The binder covers a face of frataxin from Pleistophoridae that is built from β-strands and their connecting loops, with exposed nonpolar side chains among polar and charged ones. The binder is a 63-residue minibinder that meets this face mainly through its second and third helices. All structures and effects on binding described here are computed predictions, not measurements.

Target sequence: MLQKIADQRSYLTAAHNTLTALEKKLDNDYGEIEHNNNVIEYTVDGVGRYVVSRQPSVMELWVSSPITGPSKFGMVEKKFVEKKNGMEIMKYFEMEMERIKRMLGNR

Starting binder: NPPPEFSKEQIREVVRAVRRYGRRHKVTAKSIFEIAKEYLKERGLDSEDAVESLFMKVIFALQ

Predicted structure:
């Protein structure tokens, strides 16, 4: 019980820090960001809506991308990495931002 | 532990509520979250983890 409580607290702290960092990264000119209820919504006109949310029961962050679909990120040493390919979530969003830029540039 | 589980019908019920809401209002992540929360609250199941889980499953279903 005490180990599970400590693990959950570590997860919640890492998730909070990650969502805060994402909020800063996504506060940009390409879209509009909202952060409510531990949920980030990032909306880009002409592209769609990103949603990022916590999943504490599995110690993950889940992402919905309008371009690449759903992705799930597991915690490793206070960082979140995509389960399929090991990509850290901040790098994942750098790649998503490049996709957004390409879509907007082709208009 | 696995995340809280919801039946496909429970997810569909919330998706329908979101689409109904969308006929009169702009749908945002916040509005979807509140609809999922209210759905669970009516059923006595609205722990924070449950709301967050149902919310994202509804988000994935709406894609």
């Amino acid at each position: 019980m005490l180990q599970k409580i400590a693990d959950q607290r570590s997860y919640l702290t890492a998730a909070h820090n990650t969502l805060t960092a994402l909020e800063k990264k996504l506060d940009n000119d390409y879209g509009e960001i909202e952060h409510n209820n531990n949920v980030i919504e990032y909306t880009v006109d002409g592209v769609g809506r990103y949603v990022v949310s916590r999943q504490p029961s599995v110690m993950e962050l889940w992402v919905s991308s309008p371009i690449t679909g759903p992705s799930k990120f597991g915690m490793v040493e206070k960082k979140f990495v995509e389960k399929k390919n090991g990509m850290e979530i901040m790098k994942y969003f750098e790649m998503e931002m490049e996709r957004i830029k390409r879509m907007l540039g082709n208009r | 532990n696995p995340p809280p589980e919801f039946s496909k019908e429970q997810i569909r019920e919330v998706v329908r509520a979101v689409r109904r809401y969308g006929r009169r209002h702009k749908v945002t992540a916040k509005s979807i979250f509140e609809i999922a929360k209210e759905y669970l609250k009516e059923r006595g199941l609205d722990s924070e983890d449950a709301v967050e889980s149902l919310f994202m499953k509804v988000i994935f279903a709406l894609q």

At the outset, binder helix 3 lies across target Val39, Val51, Ser53 and Trp62, while helix 2 meets target Asn37, Val39 and Glu41. Each candidate carries one or more binder mutations and is compared with the current lead, initially the starting design.

## Candidate 1: Pro3Glu

It would seem that Pro3Glu leaves predicted affinity for the target higher. In the binder's N-terminal loop, proline rests against target Val58; glutamate keeps that contact and also reaches target Trp62. A longer, more flexible side chain may suit this edge of the site. The candidate becomes the current lead.

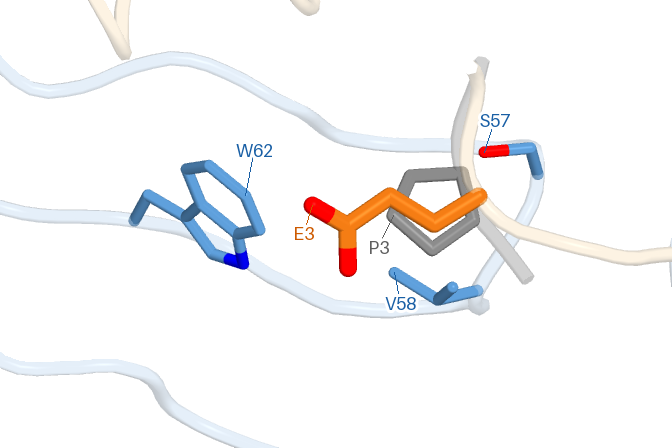
Pro3Glu beside target Ser57, Val58 and Trp62, with the old side chain gray, the new one orange and target residues blue. Here and below, any dashes link polar atoms that lie close in one sampled model; the description keeps to bonds found in a majority of the models.

## Candidate 2: Ile59Val

The predicted affinity class for Ile59Val is essentially unaltered. Both side chains sit against target Val51 from helix 3, so the smaller valine apparently supplies enough nonpolar surface. The current lead keeps Ile59.

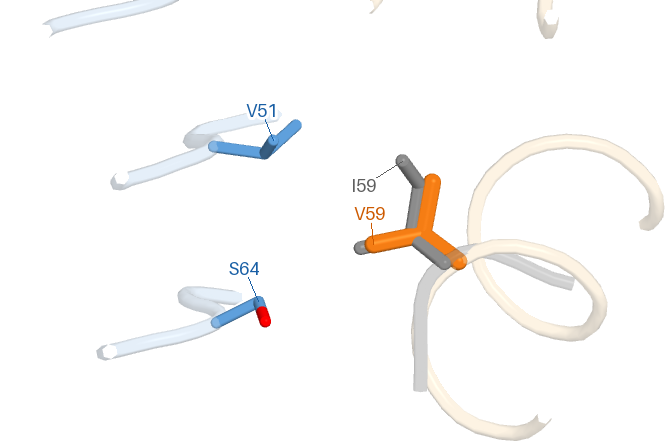
Ile59Val with target Val51 and Ser64.

## Candidate 3: Phe33Arg

Benchmarked against the current lead, Phe33Arg ranks far lower for predicted binding. The helix 2 phenylalanine covers target Asn37 and Val39, whereas arginine finds no lasting partner. Helix 3 also rearranges its contacts: binder Asp49 gains target Ser57 and binder Glu52 hydrogen-bonds to target Ser53, but Glu48 and Glu52 lose their salt bridges to target Arg54, and binder Phe55 leaves target Ser53. A flexible, charged chain is probably a poor cover for this patch. Phe33 stays.

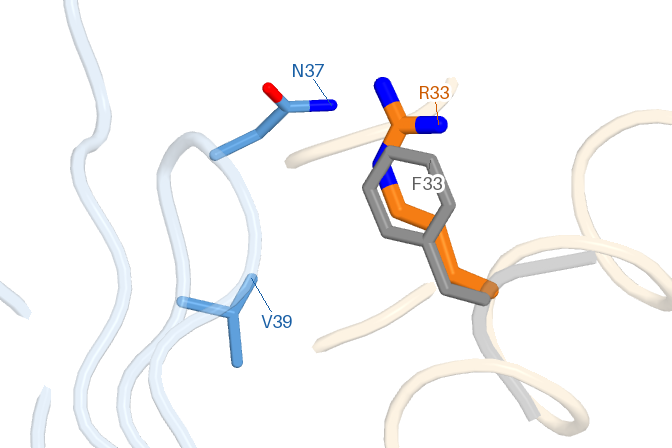
Phe33Arg with target Asn37 and Val39.

## Candidate 4: Ile59Thr

Of the current lead and the Ile59Thr variant, the better predicted binder is the lead, by a wide margin. Threonine still touches target Val51, so the contacts alone do not explain this. It resembles the tolerated valine in shape, with a hydroxyl replacing a methyl, which suggests a cost for burying a polar group here. Ile59 stays.

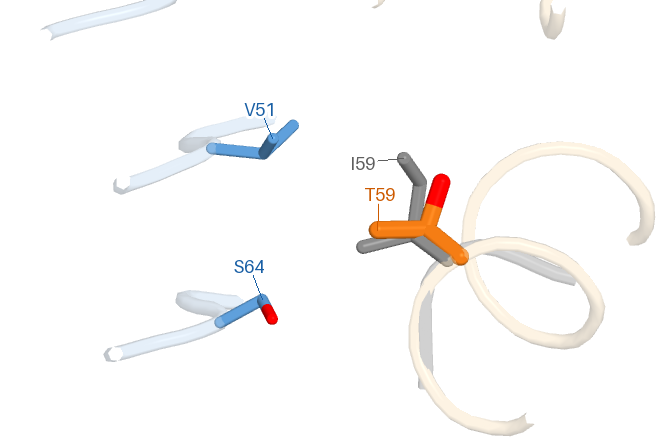
Ile59Thr with target Val51 and Ser64.

## Candidate 5: Glu48Lys + Phe55Lys + Phe60Tyr

With Glu48Lys + Phe55Lys + Phe60Tyr, the modelled complex seems much more loosely bound, and the binder cannot be placed reliably. In the current lead, Glu48 pairs with target Arg54, Phe55 covers target Val39, Val51 and Ser53, and Phe60 lies against target Trp62, Ser64 and Pro70. Reversing a charge beside arginine and putting lysine on a largely nonpolar patch are plausible liabilities, but the three helix 3 mutations cannot be separated. None is kept.

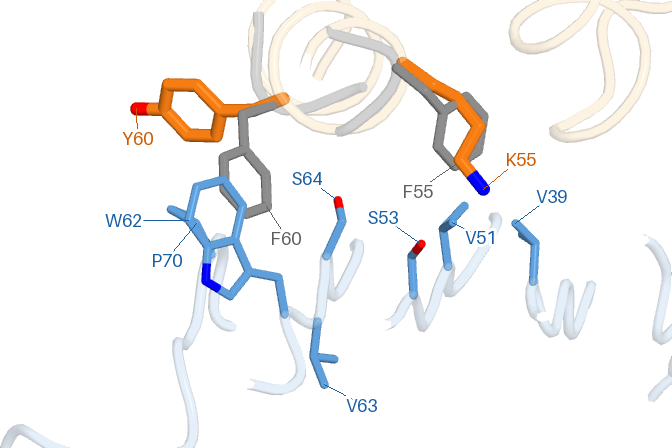
Phe55Lys and Phe60Tyr, laid onto the earlier design's pose, with target Val39, Val51, Trp62 and Pro70.

## Candidate 6: Met56Tyr

Met56Tyr is predicted to be strongly unfavorable for binding. Methionine reaches from helix 3 to target Val51, Ser53, Trp62 and Val63, in the middle of the site. With tyrosine, no trustworthy binding arrangement emerges, perhaps because a rigid ring cannot fit where the flexible chain does. Met56 stays.

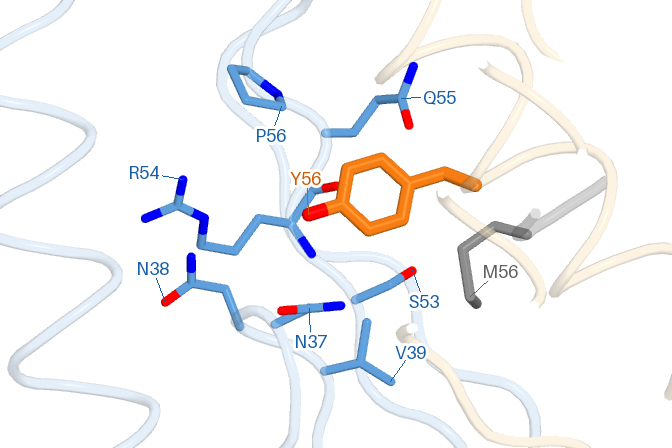
Met56Tyr with target Val39, Ser53, Arg54 and Gln55.

## Candidate 7: Asp49Ser

Asp49Ser appears to leave predicted affinity about where it was. The helix 3 aspartate only grazes target Pro56 and Ser57, and serine makes no persistent contact. Binder Glu3 also slips off target Trp62 without evident cost, so that contact alone may not explain its earlier benefit. The current lead is unchanged.

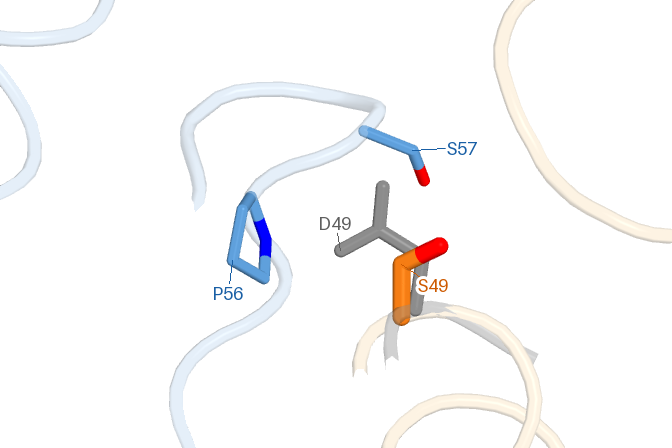
Asp49Ser with target Pro56 and Ser57.

## Candidate 8: Met56Ile

For Met56Ile, the predicted affinity class is severely compromised. Isoleucine retains target Ser53 and Trp62 but loses Val51 and Val63. Binder Phe60 picks up target Val63, while binder Glu3 loses target Trp62. Together with the tyrosine result, this suggests that hydrophobicity is not enough and that the position needs methionine's unbranched reach. Met56 again stays.

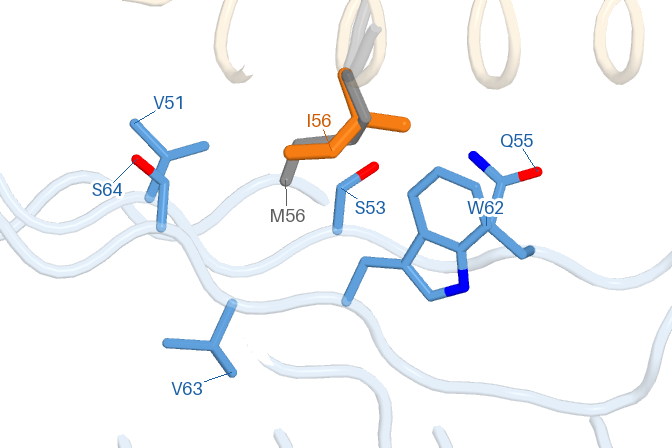
Met56Ile with target Val51, Ser53, Trp62 and Val63.

## Candidate 9: Val27Asp + Ala29Trp + Phe33Ile

Set against the current lead, Val27Asp + Ala29Trp + Phe33Ile ranks far lower for predicted binding, with no dependable placement on the target. In the lead, the backbones of loop residue Val27 and helix 2 residue Ala29 hydrogen-bond to target Arg49 and Glu41, respectively, and Phe33 covers target Asn37 and Val39. Tryptophan may crowd that close backbone approach, although any of the mutations could be responsible. All are dropped.

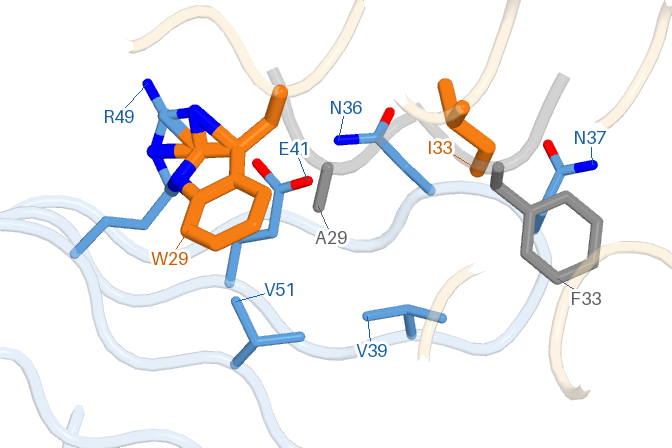
Ala29Trp and Phe33Ile with target Asn37, Val39, Glu41 and Arg49.

## Candidate 10: Glu34His

Between the current lead and Glu34His, neither is the clearly better predicted binder. The helix 2 glutamate merely brushes target Asn37, and histidine has no stable contact, consistent with a peripheral position. Glu34 is retained.

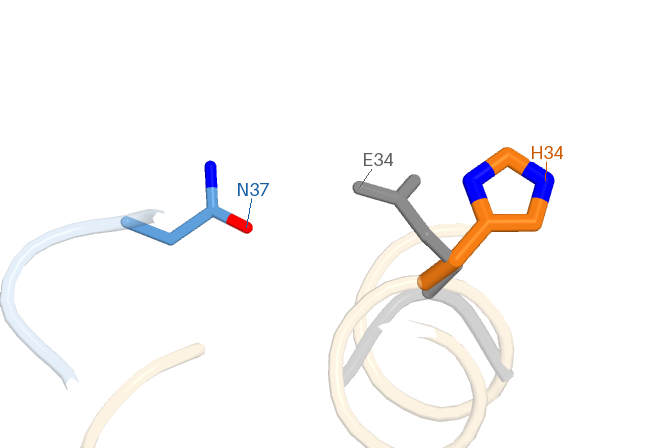
Glu34His with target Asn37.

## Candidate 11: Glu52Asp + Ser53Val + Phe60Trp

With Glu52Asp + Ser53Val + Phe60Trp, all in helix 3, the modelled complex seems more tightly bound. Asp52 keeps the backbone hydrogen bond to target Gln55 but gives up glutamate's contact and salt bridge with target Arg54. Binder position 53, which as serine only skims target Gln55, now sets a nonpolar valine against target Trp62. Trp60 keeps phenylalanine's contacts with target Trp62, Ser64 and Pro70, adds Lys72, and hydrogen-bonds to the backbone of target Val63.

Elsewhere, binder Asp49 gains target Ser57, binder Phe33 loses target Val39, and binder Glu48 loses its salt bridge to target Arg54. Pairing with Arg54 thus looks dispensable here. Fuller coverage around Trp62 may explain the gain, though this candidate cannot apportion credit. All three mutations enter the current lead.

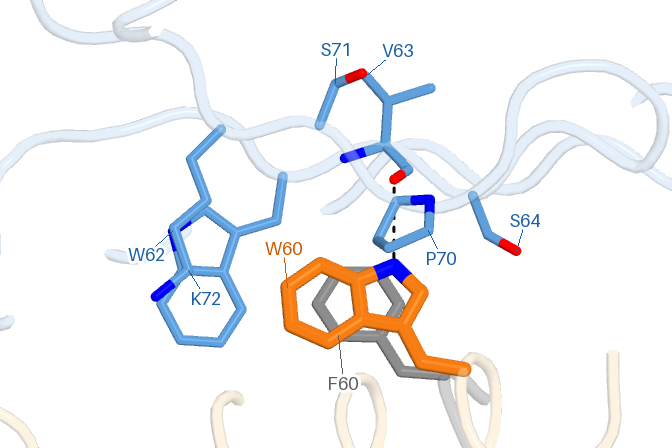
Phe60Trp with target Trp62, Val63, Ser64, Pro70 and Lys72.

## Candidate 12: Ile32Tyr

Ile32Tyr is unfavorable for predicted binding. Either side chain makes only glancing contact with target Arg49 from helix 2, and binder Ala29 gains a contact with target Val51. These contacts do not explain the decline; the ring might disturb the binder's own packing. Ile32 stays.

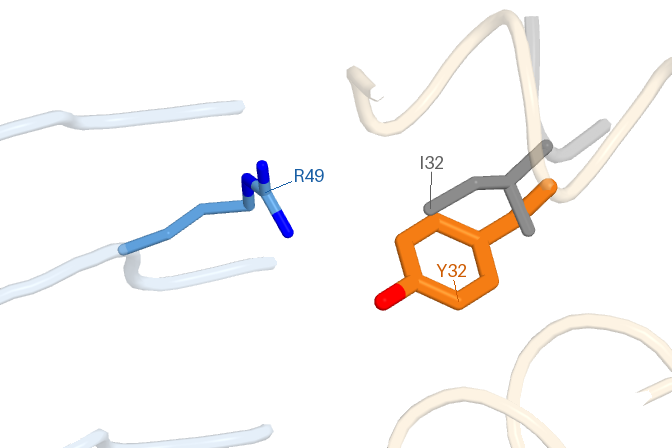
Ile32Tyr with target Arg49.

## Candidate 13: Pro2Glu

It would seem that Pro2Glu raises predicted affinity. Proline in the N-terminal loop hardly meets target Ser57, whereas Glu2 forms a hydrogen bond with it, main chain to main chain. Replacing proline frees the backbone and restores an amide hydrogen, which may matter more than the new charge. The candidate becomes the current lead.

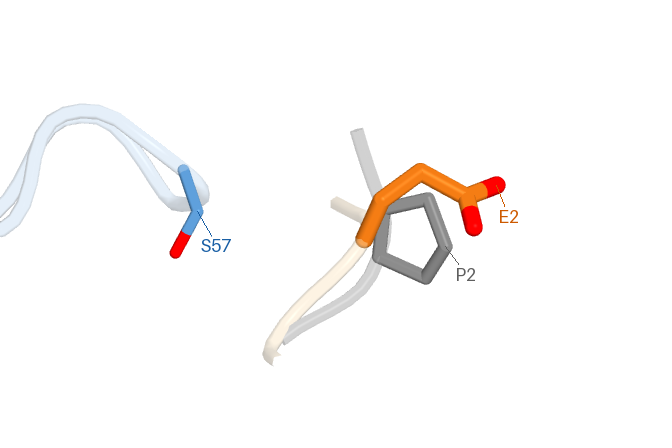
Pro2Glu with target Ser57.

## Candidate 14: Glu3Asn

The predicted affinity class for Glu3Asn is compromised. In the current lead, Glu3 lies against target Trp62 and now forms a salt bridge with target Lys72. The shorter, neutral asparagine instead hydrogen-bonds to target Ser57 and touches Val58. Glutamate's length and charge probably both serve this position, and Glu3 is retained.

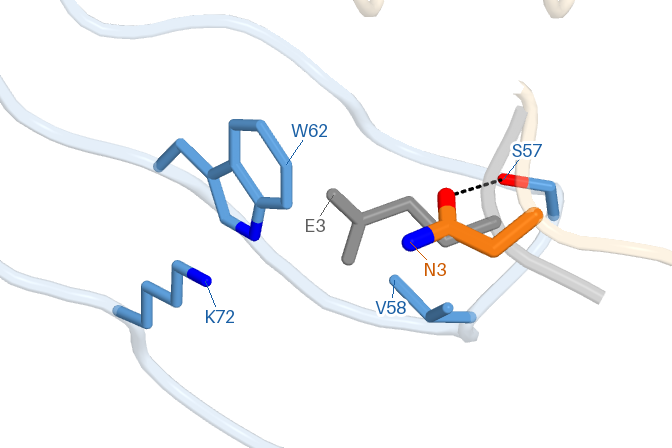
Glu3Asn with target Ser57, Val58, Trp62 and Lys72.

## Candidate 15: Glu2Ala

Benchmarked against the current lead, Glu2Ala ranks about equally for predicted binding. Alanine stays only loosely in touch with target Ser57, without the backbone hydrogen bond. Neither that bond nor the charge seems essential, so the earlier gain may come mainly from removing proline. Glu2 stays.

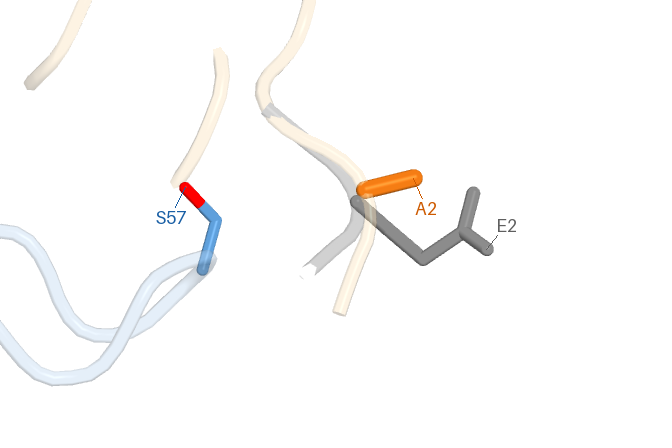
Glu2Ala with target Ser57.

## Candidate 16: Thr28Glu + Ala29Phe + Asp52Asn

Of the current lead and Thr28Glu + Ala29Phe + Asp52Asn, the lead is by far the better predicted binder. Loop position 28 remains marginal, near target Arg49, and Asn52 preserves the backbone hydrogen bond to target Gln55. Phe29 spreads over target Glu41, Arg49 and Val51 but lacks alanine's backbone bond to Glu41. Binder Val27 loses its bond to target Arg49, and binder Phe55 lifts off target Val51 and Ser53. Bulk at position 29 may wedge the surfaces apart, though that mutation is not tested alone. None is kept.

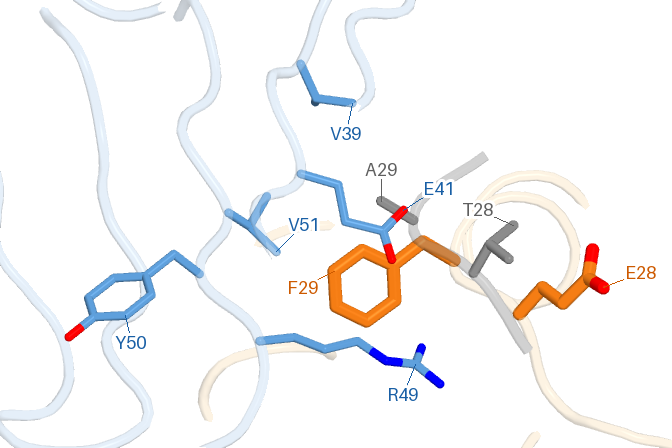
Thr28Glu and Ala29Phe with target Glu41, Arg49 and Val51.

## Candidate 17: Trp60Phe

With Trp60Phe, the modelled complex seems just as tightly bound. Phenylalanine still meets target Trp62, Ser64 and Pro70, but the Lys72 contact and the hydrogen bond to Val63 disappear, and binder Phe55 loses target Ser53. Either ring apparently suffices, hinting that the gain in candidate 11 owes more to Glu52Asp, Ser53Val or both. The current lead keeps Trp60.

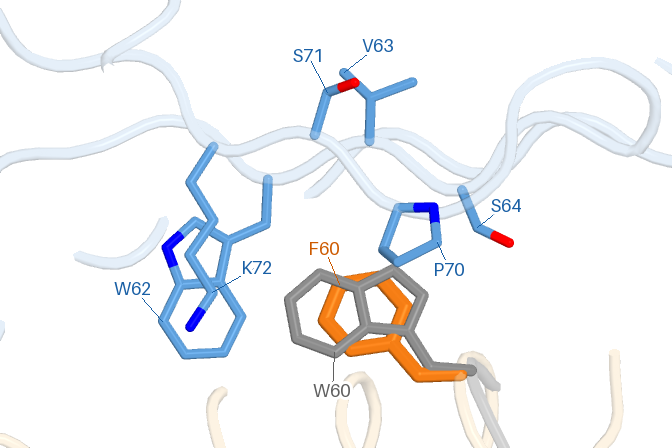
Trp60Phe with target Trp62, Val63, Ser64, Pro70 and Lys72.

## Candidate 18: Lys30Arg + Asp49Glu + Ile59Leu

Lys30Arg + Asp49Glu + Ile59Leu is predicted to be unfavorable for binding. In helix 2, arginine loses lysine's faint contact with target Asn36. In helix 3, Glu49 keeps target Ser57, and Leu59 adds target Ser64 to its contact with Val51, while binder Met56 loses target Val51. Leucine's different branching might displace the methionine, but the cause is not isolated. The current lead stands.

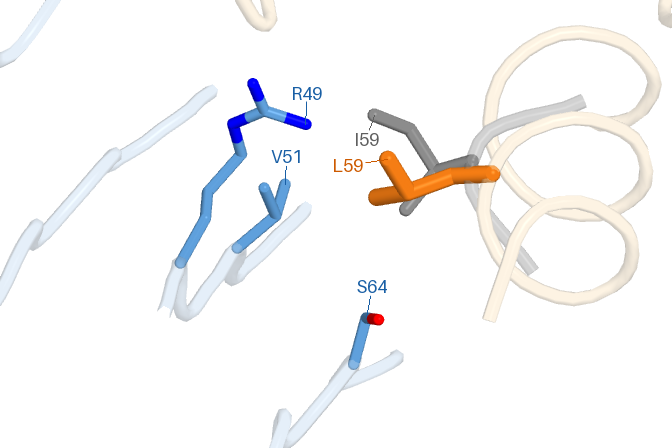
Ile59Leu with target Arg49, Val51 and Ser64.

## Candidate 19: Phe33Tyr

Phe33Tyr would seem to leave predicted affinity roughly unchanged. Phenylalanine rests on target Asn37 and Val39 in the current lead, and tyrosine touches both more lightly. Given the arginine result, an uncharged ring may matter more here than snug contact. Phe33 stays.

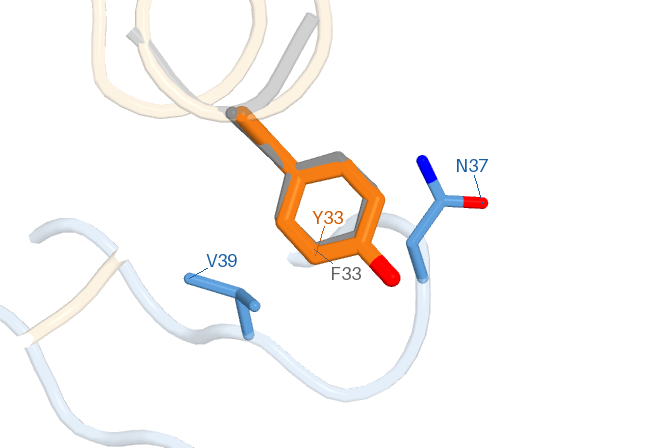
Phe33Tyr with target Asn37 and Val39.

## The final design and the target's preferences

The best design overall is candidate 13, which carries Pro2Glu + Pro3Glu + Glu52Asp + Ser53Val + Phe60Trp. Its predicted binding is far better than that of the starting design, and its interface is modelled with confidence.

Final binder: NEEPEFSKEQIREVVRAVRRYGRRHKVTAKSIFEIAKEYLKERGLDSEDAVDVLFMKVIWALQ

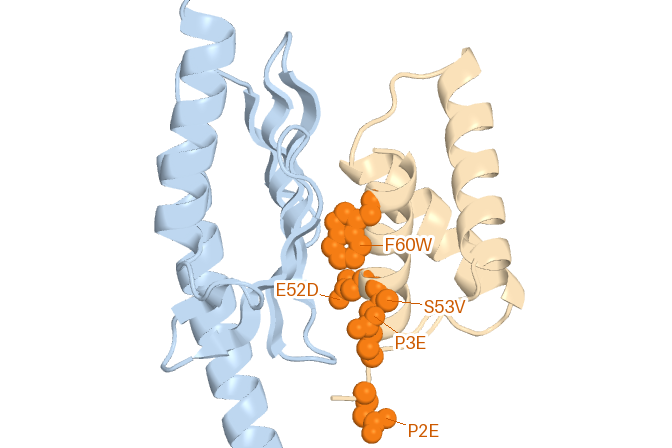
The whole final complex, with the target pale blue, the binder pale orange and side chains that differ from the start as orange spheres.

The predictions favor a nonpolar face on binder helix 3, spanning target Val39, Val51, Trp62 and Pro70. They favor flexible methionine at binder position 56, isoleucine or valine at 59, and phenylalanine or tryptophan at 60. Phe55 and Val53 complete this face, although neither is tested alone. On helix 2, position 33 suits phenylalanine or tyrosine beside target Asn37 and Val39.

Around this core, the favored design keeps backbone hydrogen bonds from binder Val27, Ala29 and Asp52 to target Arg49, Glu41 and Gln55, and binder Gln63 bonds to target Ser64 and Ser65. At the N-terminus, glutamate or alanine appears preferable to proline at position 2, and glutamate is favored at 3, within reach of target Trp62 and Lys72. Binder positions 34 and 49 tolerate the single substitutions tried, and salt bridges to target Arg54 appear optional.

The predictions argue against tyrosine or isoleucine at binder position 56, polar threonine at 59, arginine at 33, tyrosine at 32 and asparagine at 3. More tentatively, since the evidence comes from combined mutations, they also disfavor lysine at 55 and a bulky ring at 29.